Designing a nanobody against a VapC family toxin

The target is a VapC family toxin from a type II toxin-antitoxin system in the DPANN group of archaea, possibly a single domain of the protein. The site is mostly helical, with some adjoining loop residues, and mixes hydrophobic and charged side chains.

Target sequence: MPILLDASFILAVDNERDIHHNKTPNAWIKIANGEYGQYFISDYIFDEISGVSLRKIGKEKTLNLCQRIIHDVPIINIDQHMFDEAWKIFTKTKLNLSFTDCTNIVLLKLINSKNIATFDKAFKEIKEINVIC

Starting nanobody: QVQLVESGGGLVQPGGSLRLSCAASGFTISDHYMSWVRQAPGEGFEWVSSITKDGRTLDGDSAKGRFTTSRDDAKNTLYLQMSNLQPEDTGVYYCATDLFRIPALKISSWGQGTQVTVSS

A model of the two together, with the target as the first chain:
Amino acid sequence: MPILLDASFILAVDNERDIHHNKTPNAWIKIANGEYGQYFISDYIFDEISGVSLRKIGKEKTLNLCQRIIHDVPIINIDQHMFDEAWKIFTKTKLNLSFTDCTNIVLLKLINSKNIATFDKAFKEIKEINVIC
Amino acid sequence: QVQLVESGGGLVQPGGSLRLSCAASGFTISDHYMSWVRQAPGEGFEWVSSITKDGRTLDGDSAKGRFTTSRDDAKNTLYLQMSNLQPEDTGVYYCATDLFRIPALKISSWGQGTQVTVSS
Repeated sequence: MPILLDASFILAVDNERDIHHNKTPNAWIKIANGEYGQYFISDYIFDEISGVSLRKIGKEKTLNLCQRIIHDVPIINIDQHMFDEAWKIFTKTKLNLSFTDCTNIVLLKLINSKNIATFDKAFKEIKEINVIC
Repeated sequence: QVQLVESGGGLVQPGGSLRLSCAASGFTISDHYMSWVRQAPGEGFEWVSSITKDGRTLDGDSAKGRFTTSRDDAKNTLYLQMSNLQPEDTGVYYCATDLFRIPALKISSWGQGTQVTVSS
């Protein structure tokens, strides 16, 4: 089954000064070696990566990271159908999930996967999702 | 051109010590984030430790308190000092460049590994 990489996970892997960096190595080595098949992101996740990275490490390093992602990581666009389904989840859930988190849930269902790499604790409360970290 | 060669592995009894070396050629190791990774028979890779470009060490759970990673820039060599070895430390030990970059598999270089066997 494929694996969705959340912004928090990618930023922690790529930046040795990130507060979560030391928590990523074993999970990342497995993902990079294909243990979960294809890893991917959404365009919403890319938006978060680029925005957070720009503020933390500046334009030059952010361009380097983003260019590597564009070249080598599949990016799935969130369309109107996915948006509408994510909105239904957002309005109904009692969990502390952002709207982007809800789009991650929709995307995982559509690709028939349970695997997400994230440091967002709210995902650990979702029984049908396998959190890799 | 770029080459990493691990050495120093062998058979050791539980509680013993070994020092692994990784000689690098074709590049300068202090320009890279360097890592030790191991693989036990029939298992996936496990991160052991890393040293950053500026010399900070980062230790995985299995290495904490027992293993020390160091670098000799003059010899262009990475070291792993292992102590209090146990049977679960058995495996092939690799040194690798730049594992914590996306995409790791395209930009990292790996040695062929050195076997460590801990057995009574």

Numbering runs sequentially along each chain and follows no antibody scheme. Every structure and outcome here is computed, and none is measured in an assay. Each design changes the reference, the best binder so far, and is compared with it. Changed residues always belong to the binder, and their contact partners to the target.

1. What is the binding verdict on phenylalanine in place of Tyr33 with methionine in place of Arg101? Unfavorable: much weaker predicted binding. In the reference, Tyr33 of CDR1 lies against target Glu16 and hydrogen-bonds to His21, while Arg101 of CDR3 hydrogen-bonds to target Asn64. Neither new side chain has the polar group that made its bond, and the binder cannot be placed reliably. Either change could be responsible.

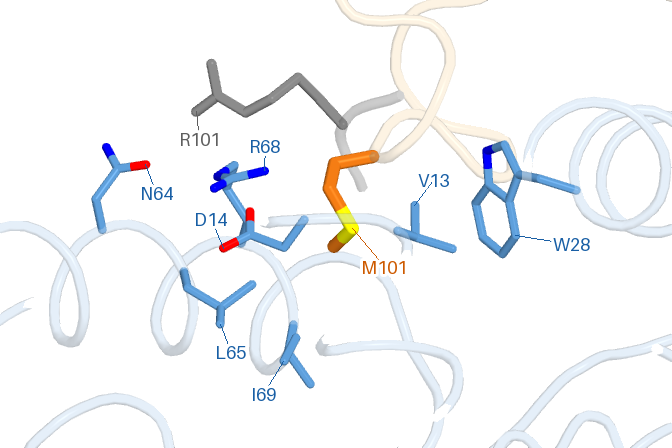
Methionine (orange) in place of Arg101 (gray), with target residues in blue, including Asn64, Leu65 and Arg68. Throughout, dashed lines are the polar contacts of just the one model drawn; the text goes by what most predictions agree on, which may be fewer bonds.

2. Is binding increased, decreased or unchanged by serine in place of Lys53, phenylalanine in place of Ile102 and arginine in place of Lys106? Increased, the prediction says. At CDR3 position 102, isoleucine rests against target Trp28, whereas phenylalanine also reaches Leu5, Ile10, Val13, Ile69 and Val73, keeping the backbone hydrogen bonds to Asp14 and Arg68. Ser53 in CDR2 only grazes target Glu16, and Arg106 lacks the lysine's salt bridge to target Asp72. Filling a hydrophobic pocket is a plausible source of the gain, though no change is isolated here. All three enter the reference.

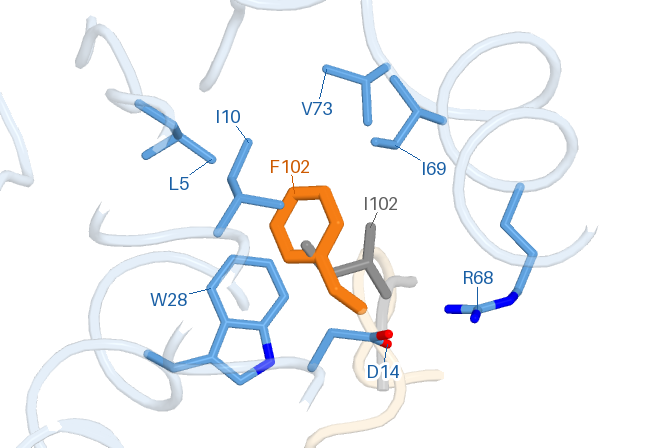
Phenylalanine in place of Ile102, with target Leu5, Ile10, Trp28, Ile69 and Val73.

3. Would phenylalanine in place of Asp54 with aspartate in place of Ile107 give a better binder? Yes, a much better one by prediction. Asp54 in CDR2 forms a salt bridge with target Arg17 but sits near the like charge of Glu16. Phenylalanine lies against both, and binder Ser53 gains a backbone hydrogen bond to Glu16. In CDR3, Ile107 has no lasting contact, and Asp107 comes near the like charge of target Asp72. The contacts point toward Phe54 as the helpful change, but that is an inference. Both are carried forward.

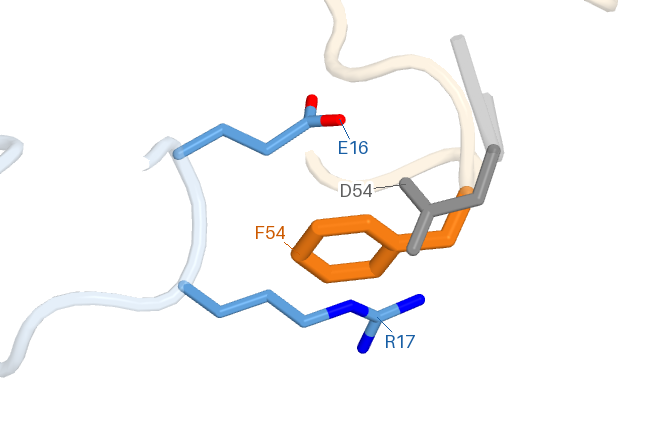
Phenylalanine in place of Asp54, with target Glu16 and Arg17.

4. How does tyrosine in place of Phe102 affect binding? Very negatively, most likely, going by the model. Tyrosine keeps the backbone bonds and adds a hydrogen bond to target Asp72, but loses touch with Leu5, Val13 and Val73. The hydroxyl probably draws the ring away from the pocket's hydrophobic lining, and the new bond does not compensate.

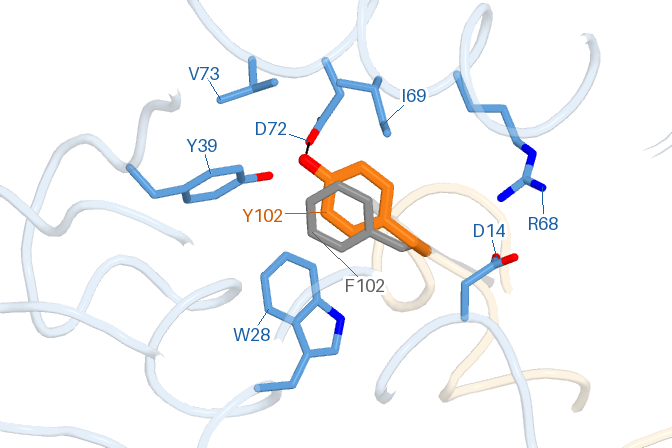
Tyrosine in place of Phe102, with target Trp28, Tyr39, Ile69, Asp72 and Val73.

5. What is the verdict on restoring lysine in place of Ser53? Unfavorable: much weaker predicted binding. Serine hydrogen-bonds to target Glu16 through both backbone and side chain. Lysine finds no lasting partner despite its complementary charge, and neighboring binder Phe54 loses target Arg17. A short hydrogen-bonding side chain seems to suit this spot better than a long charged one.

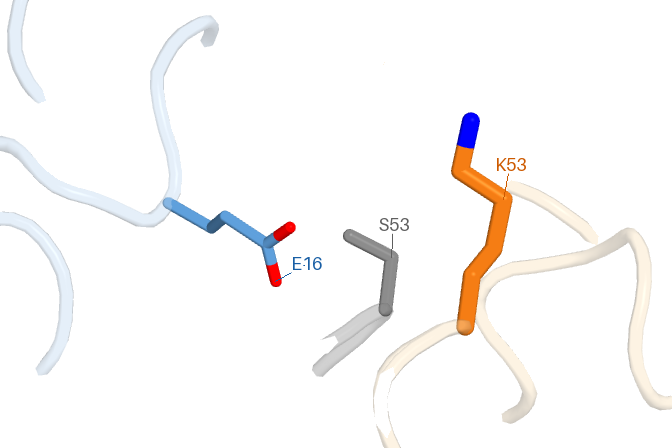
Lysine in place of Ser53, with target Glu16.

6. Does tryptophan in place of Phe100 increase binding, decrease it or leave it unchanged? It sharply decreases predicted binding. Phe100 in CDR3 nestles among target Val13, His21, Pro25, Trp28 and Ile29, and tryptophan keeps all but Ile29. That small difference hardly explains so large a drop, though the bigger ring may fit the space poorly.

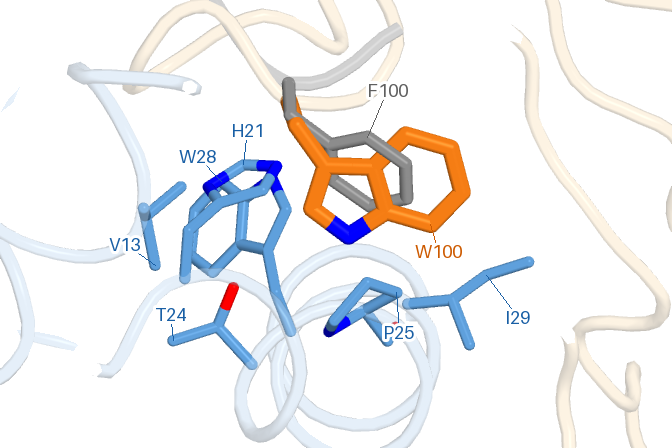
Tryptophan in place of Phe100, with target Val13, His21, Pro25, Trp28 and Ile29.

7. Would isoleucine in place of Phe102 with glycine in place of Pro103 give a better binder? No, a worse one by prediction. Isoleucine keeps the backbone bonds and touches target Leu65, but no longer reaches Leu5, Val13, Ile69 or Val73. Pro103 lies against target Trp28, Arg68, Asp72 and Val73, whereas glycine just brushes Asp72. A less filled pocket and a more flexible CDR3 could each contribute.

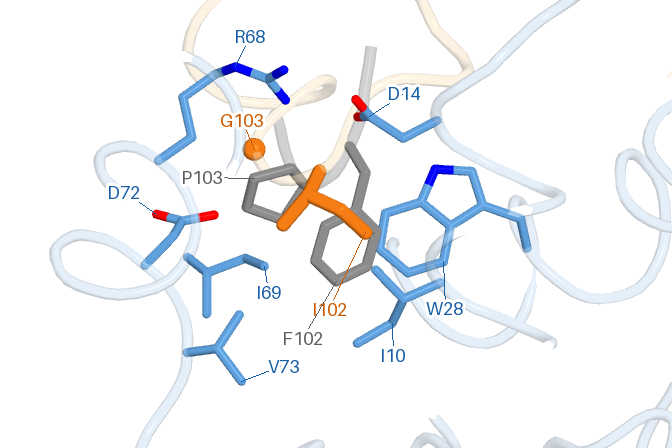
Isoleucine and glycine in place of Phe102 and Pro103, with target Ile10, Trp28, Arg68, Asp72 and Val73.

8. What is the impact of leucine in place of Tyr33 with isoleucine in place of Leu58? Strongly negative, the model suggests. Leu33 still touches target His21 but cannot hydrogen-bond to it, and the Glu16 contact disappears. In CDR2, Ile58 meets target Asn22 just as leucine does. Position 33 is therefore the likelier cause, although the changes are not separated.

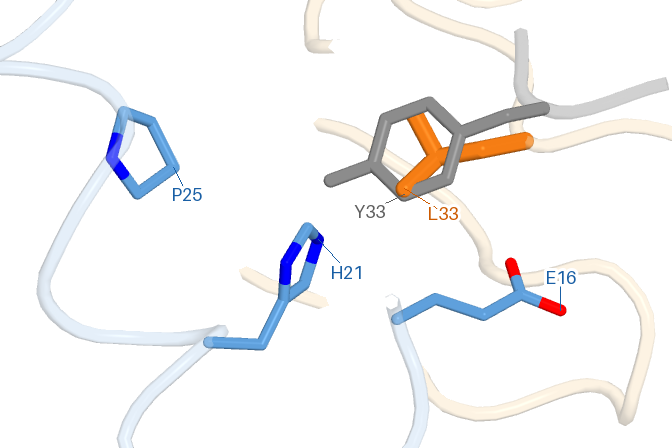
Leucine in place of Tyr33, with target Glu16, His21 and Pro25.

9. What is the verdict on tryptophan in place of Tyr33? Unfavorable: predicted binding is far weaker. Tyrosine's contacts with target Glu16 and His21 give way to a complex too uncertain to interpret. Tryptophan is aromatic and can donate a hydrogen bond, but its bulk and differently placed donor presumably do not suit His21.

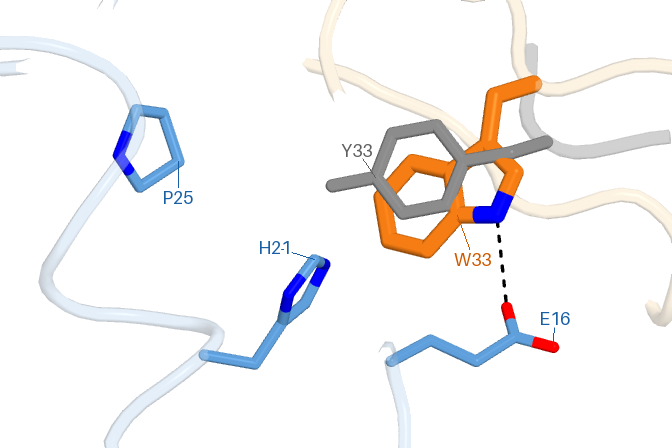
Tryptophan in place of Tyr33, with target Glu16, His21 and Pro25.

10. Does binding rise, fall or hold with leucine in place of Phe100? It falls steeply in the prediction. Like tryptophan, leucine keeps target Val13, His21, Pro25 and Trp28 and loses Ile29. Farther off, binder Ser53 loses its backbone bond to target Glu16. With a larger and a smaller hydrophobic residue both faring badly, the site appears to select for the shape of phenylalanine.

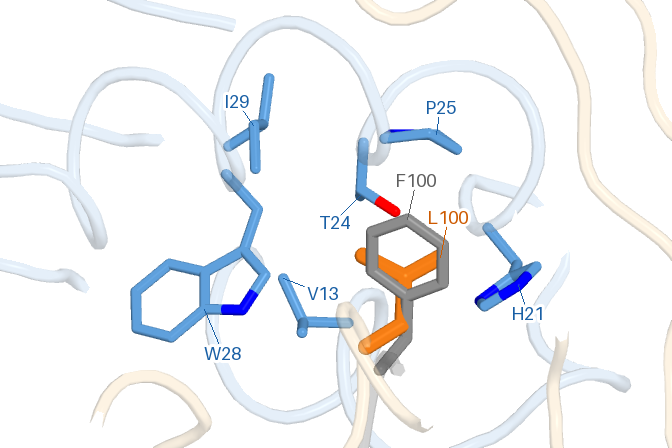
Leucine in place of Phe100, with target Val13, His21, Pro25, Trp28 and Ile29.

11. Would arginine in place of Tyr33, tyrosine in place of Phe54 and isoleucine in place of Leu58 give a better binder? No, a much worse one is predicted. Arg33 forms a salt bridge with target Glu16 and a hydrogen bond to the Asp14 backbone, but gives up His21. Tyr54 only skims Glu16 and misses Arg17, Ile58 keeps Asn22, and binder Ser53 loses a hydrogen bond to Glu16. The new polar contacts apparently cannot cover these losses, and the blame cannot be apportioned.

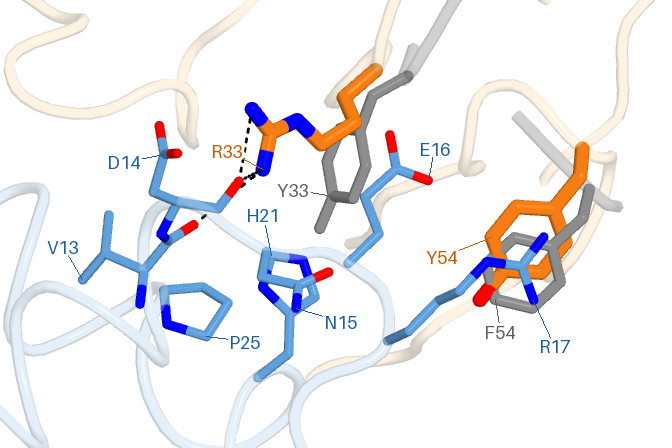
Arginine and tyrosine in place of Tyr33 and Phe54, with target Asp14, Glu16, Arg17 and His21.

12. How would you describe the impact of glycine in place of Ala104? Positive, most likely: predicted binding improves. Neither residue keeps contact with the target, but their CDR3 neighbors respond. Phe102 now reaches target Leu65, Pro103 gains a backbone hydrogen bond to Trp28, and Arg106 forms a salt bridge with Asp72. Glycine permits backbone angles that alanine disfavors, which may let the loop settle more closely. Gly104 joins the reference.

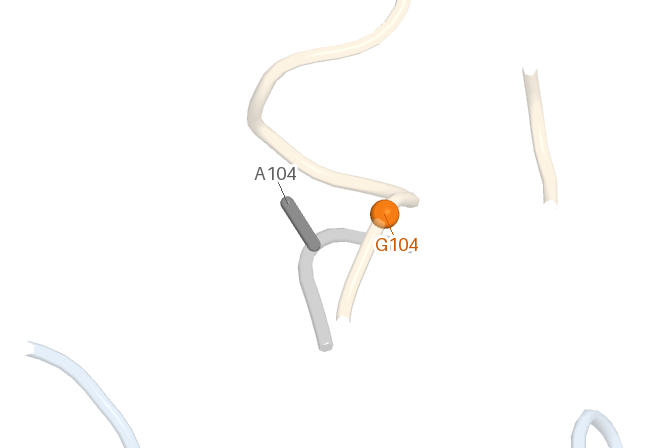
Glycine in place of Ala104, with no target residue near enough to be drawn.

13. What is the verdict on valine in place of Ser53 with leucine in place of Phe100? Unfavorable: much weaker predicted binding. Valine has no hydroxyl, and position 53 loses its bonds to target Glu16. Binder Tyr33 also loses Glu16, and Phe54 loses Arg17. Leu100 trades target Val13 for His21. Leucine is already costly alone in design 10, so valine's share is uncertain.

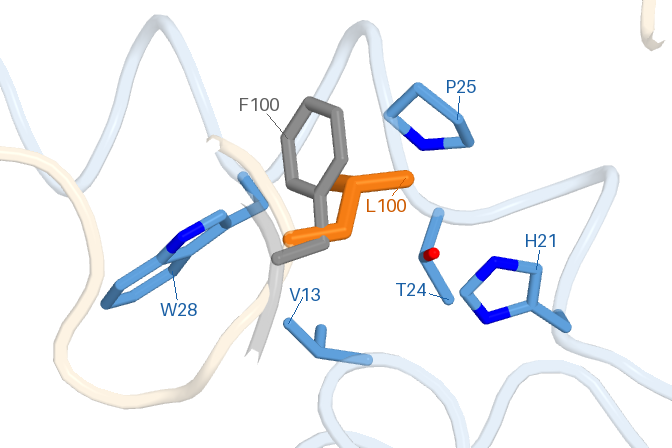
Leucine in place of Phe100, with target Val13, His21, Pro25 and Trp28.

14. Is binding increased, decreased or unchanged by phenylalanine in place of Tyr33 alone? Greatly decreased, according to the model. Only the hydroxyl is removed, yet no dependable binding position emerges. This suggests that the hydrogen bond to target His21 helps fix the whole interface, which fits the results with leucine, tryptophan and arginine. It could also account for design 1, leaving the effect of Met101 unknown.

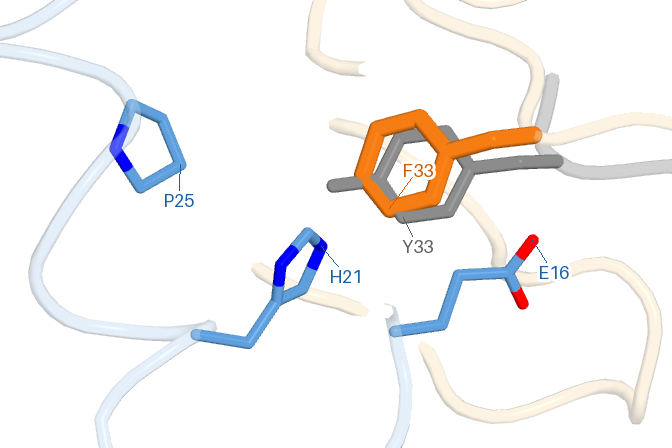
Phenylalanine in place of Tyr33, with target Glu16, His21 and Pro25.

15. Would alanine in place of Ser53 with phenylalanine in place of Leu58 give a better binder? No, a far worse one by prediction. Phe58 extends from target Asn22 to Glu16 and His21, but Ala53 makes no bond to Glu16. Binder Tyr33 loses Glu16 as well, and Phe54 loses both Glu16 and Arg17. The missing hydroxyl, crowding by the new ring, or both may unseat this part of the binder.

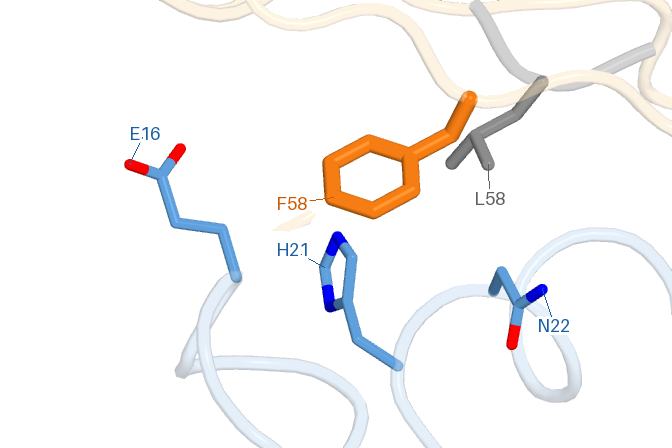
Phenylalanine in place of Leu58, with target Glu16, His21 and Asn22.

16. What is the impact of tyrosine in place of Phe100, glutamate in place of Arg101 and serine in place of Arg106? Strongly negative in the prediction. The binder takes a different pose, with Tyr100 and Ser106 merely grazing target Lys109 and Lys114, respectively, and Glu101 holding no partner. Gone are the hydrophobic contacts of Phe100, the bond from Arg101 to target Asn64 and the salt bridge from Arg106 to target Asp72. No single change can be held responsible.

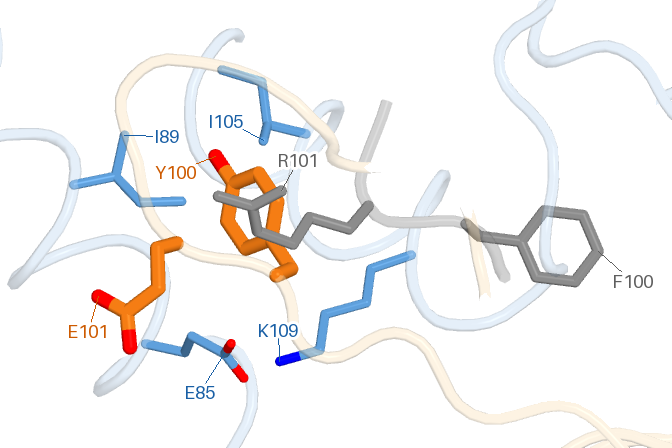
Tyrosine and glutamate in place of Phe100 and Arg101, with the old binder superimposed on the new pose near target Glu85, Ile89, Ile105 and Lys109.

17. What is the verdict on proline in place of Ser53 with lysine in place of Arg106? Unfavorable: much weaker predicted binding. Lysine preserves the salt bridge to target Asp72. Proline has neither a hydroxyl nor a backbone NH, and only brushes target Glu16. Binder Tyr33 loses Glu16 too, and Pro103 loses its bond to target Trp28. Proline is the likelier cause, in line with the other replacements of Ser53, though it is not tested alone.

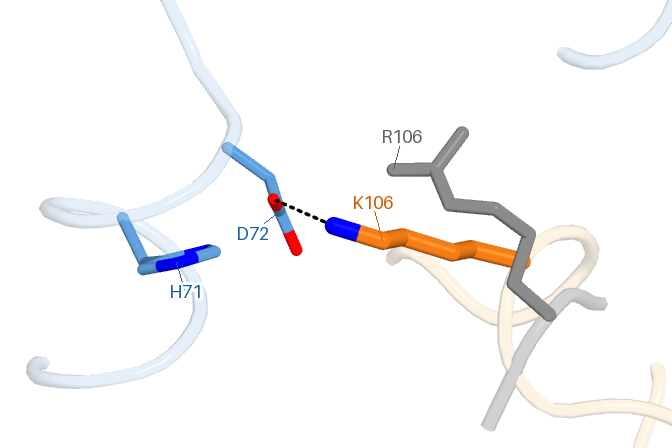
Lysine in place of Arg106, with target His71 and Asp72.

The best binder overall is design 12, which carries Ser53, Phe54, Phe102, Gly104, Arg106 and Asp107. It has a confidently modelled interface and is predicted to bind far better than the starting nanobody.

Final sequence: QVQLVESGGGLVQPGGSLRLSCAASGFTISDHYMSWVRQAPGEGFEWVSSITSFGRTLDGDSAKGRFTTSRDDAKNTLYLQMSNLQPEDTGVYYCATDLFRFPGLRDSSWGQGTQVTVSS

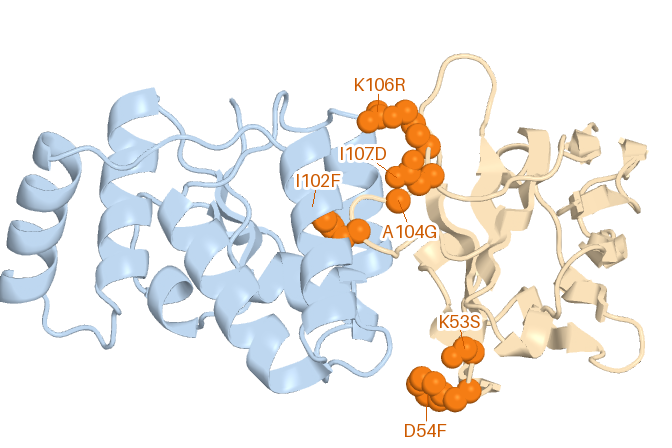
The whole final complex, with the target pale blue, the binder pale orange and side chains that differ from the start as orange spheres.

In CDR3, the predictions favor phenylalanine at 102, in the target's hydrophobic pocket around Ile10, Trp28 and Ile69, and phenylalanine at 100, against target Val13, Pro25 and Trp28. Glycine at 104 appears to help the loop seat itself. Arg101, Pro103 and a positive charge at 106 for target Asp72 make useful-looking contacts, but none is tested alone, and neither is Asp107.

In CDR1 and CDR2, the predictions favor tyrosine at 33 for its hydrogen bond to target His21, serine at 53 for its bonds to Glu16 and, less certainly, phenylalanine at 54 across Glu16 and Arg17. Framework Val37, Phe45 and Trp47 cover target Ile29 but are never varied.

The predictions argue against removing the hydroxyl at 33 or 53, adding one at 102, or changing the size of the side chain at 100. On this target, a new salt bridge or hydrogen bond seems a poor trade when it disturbs these fits.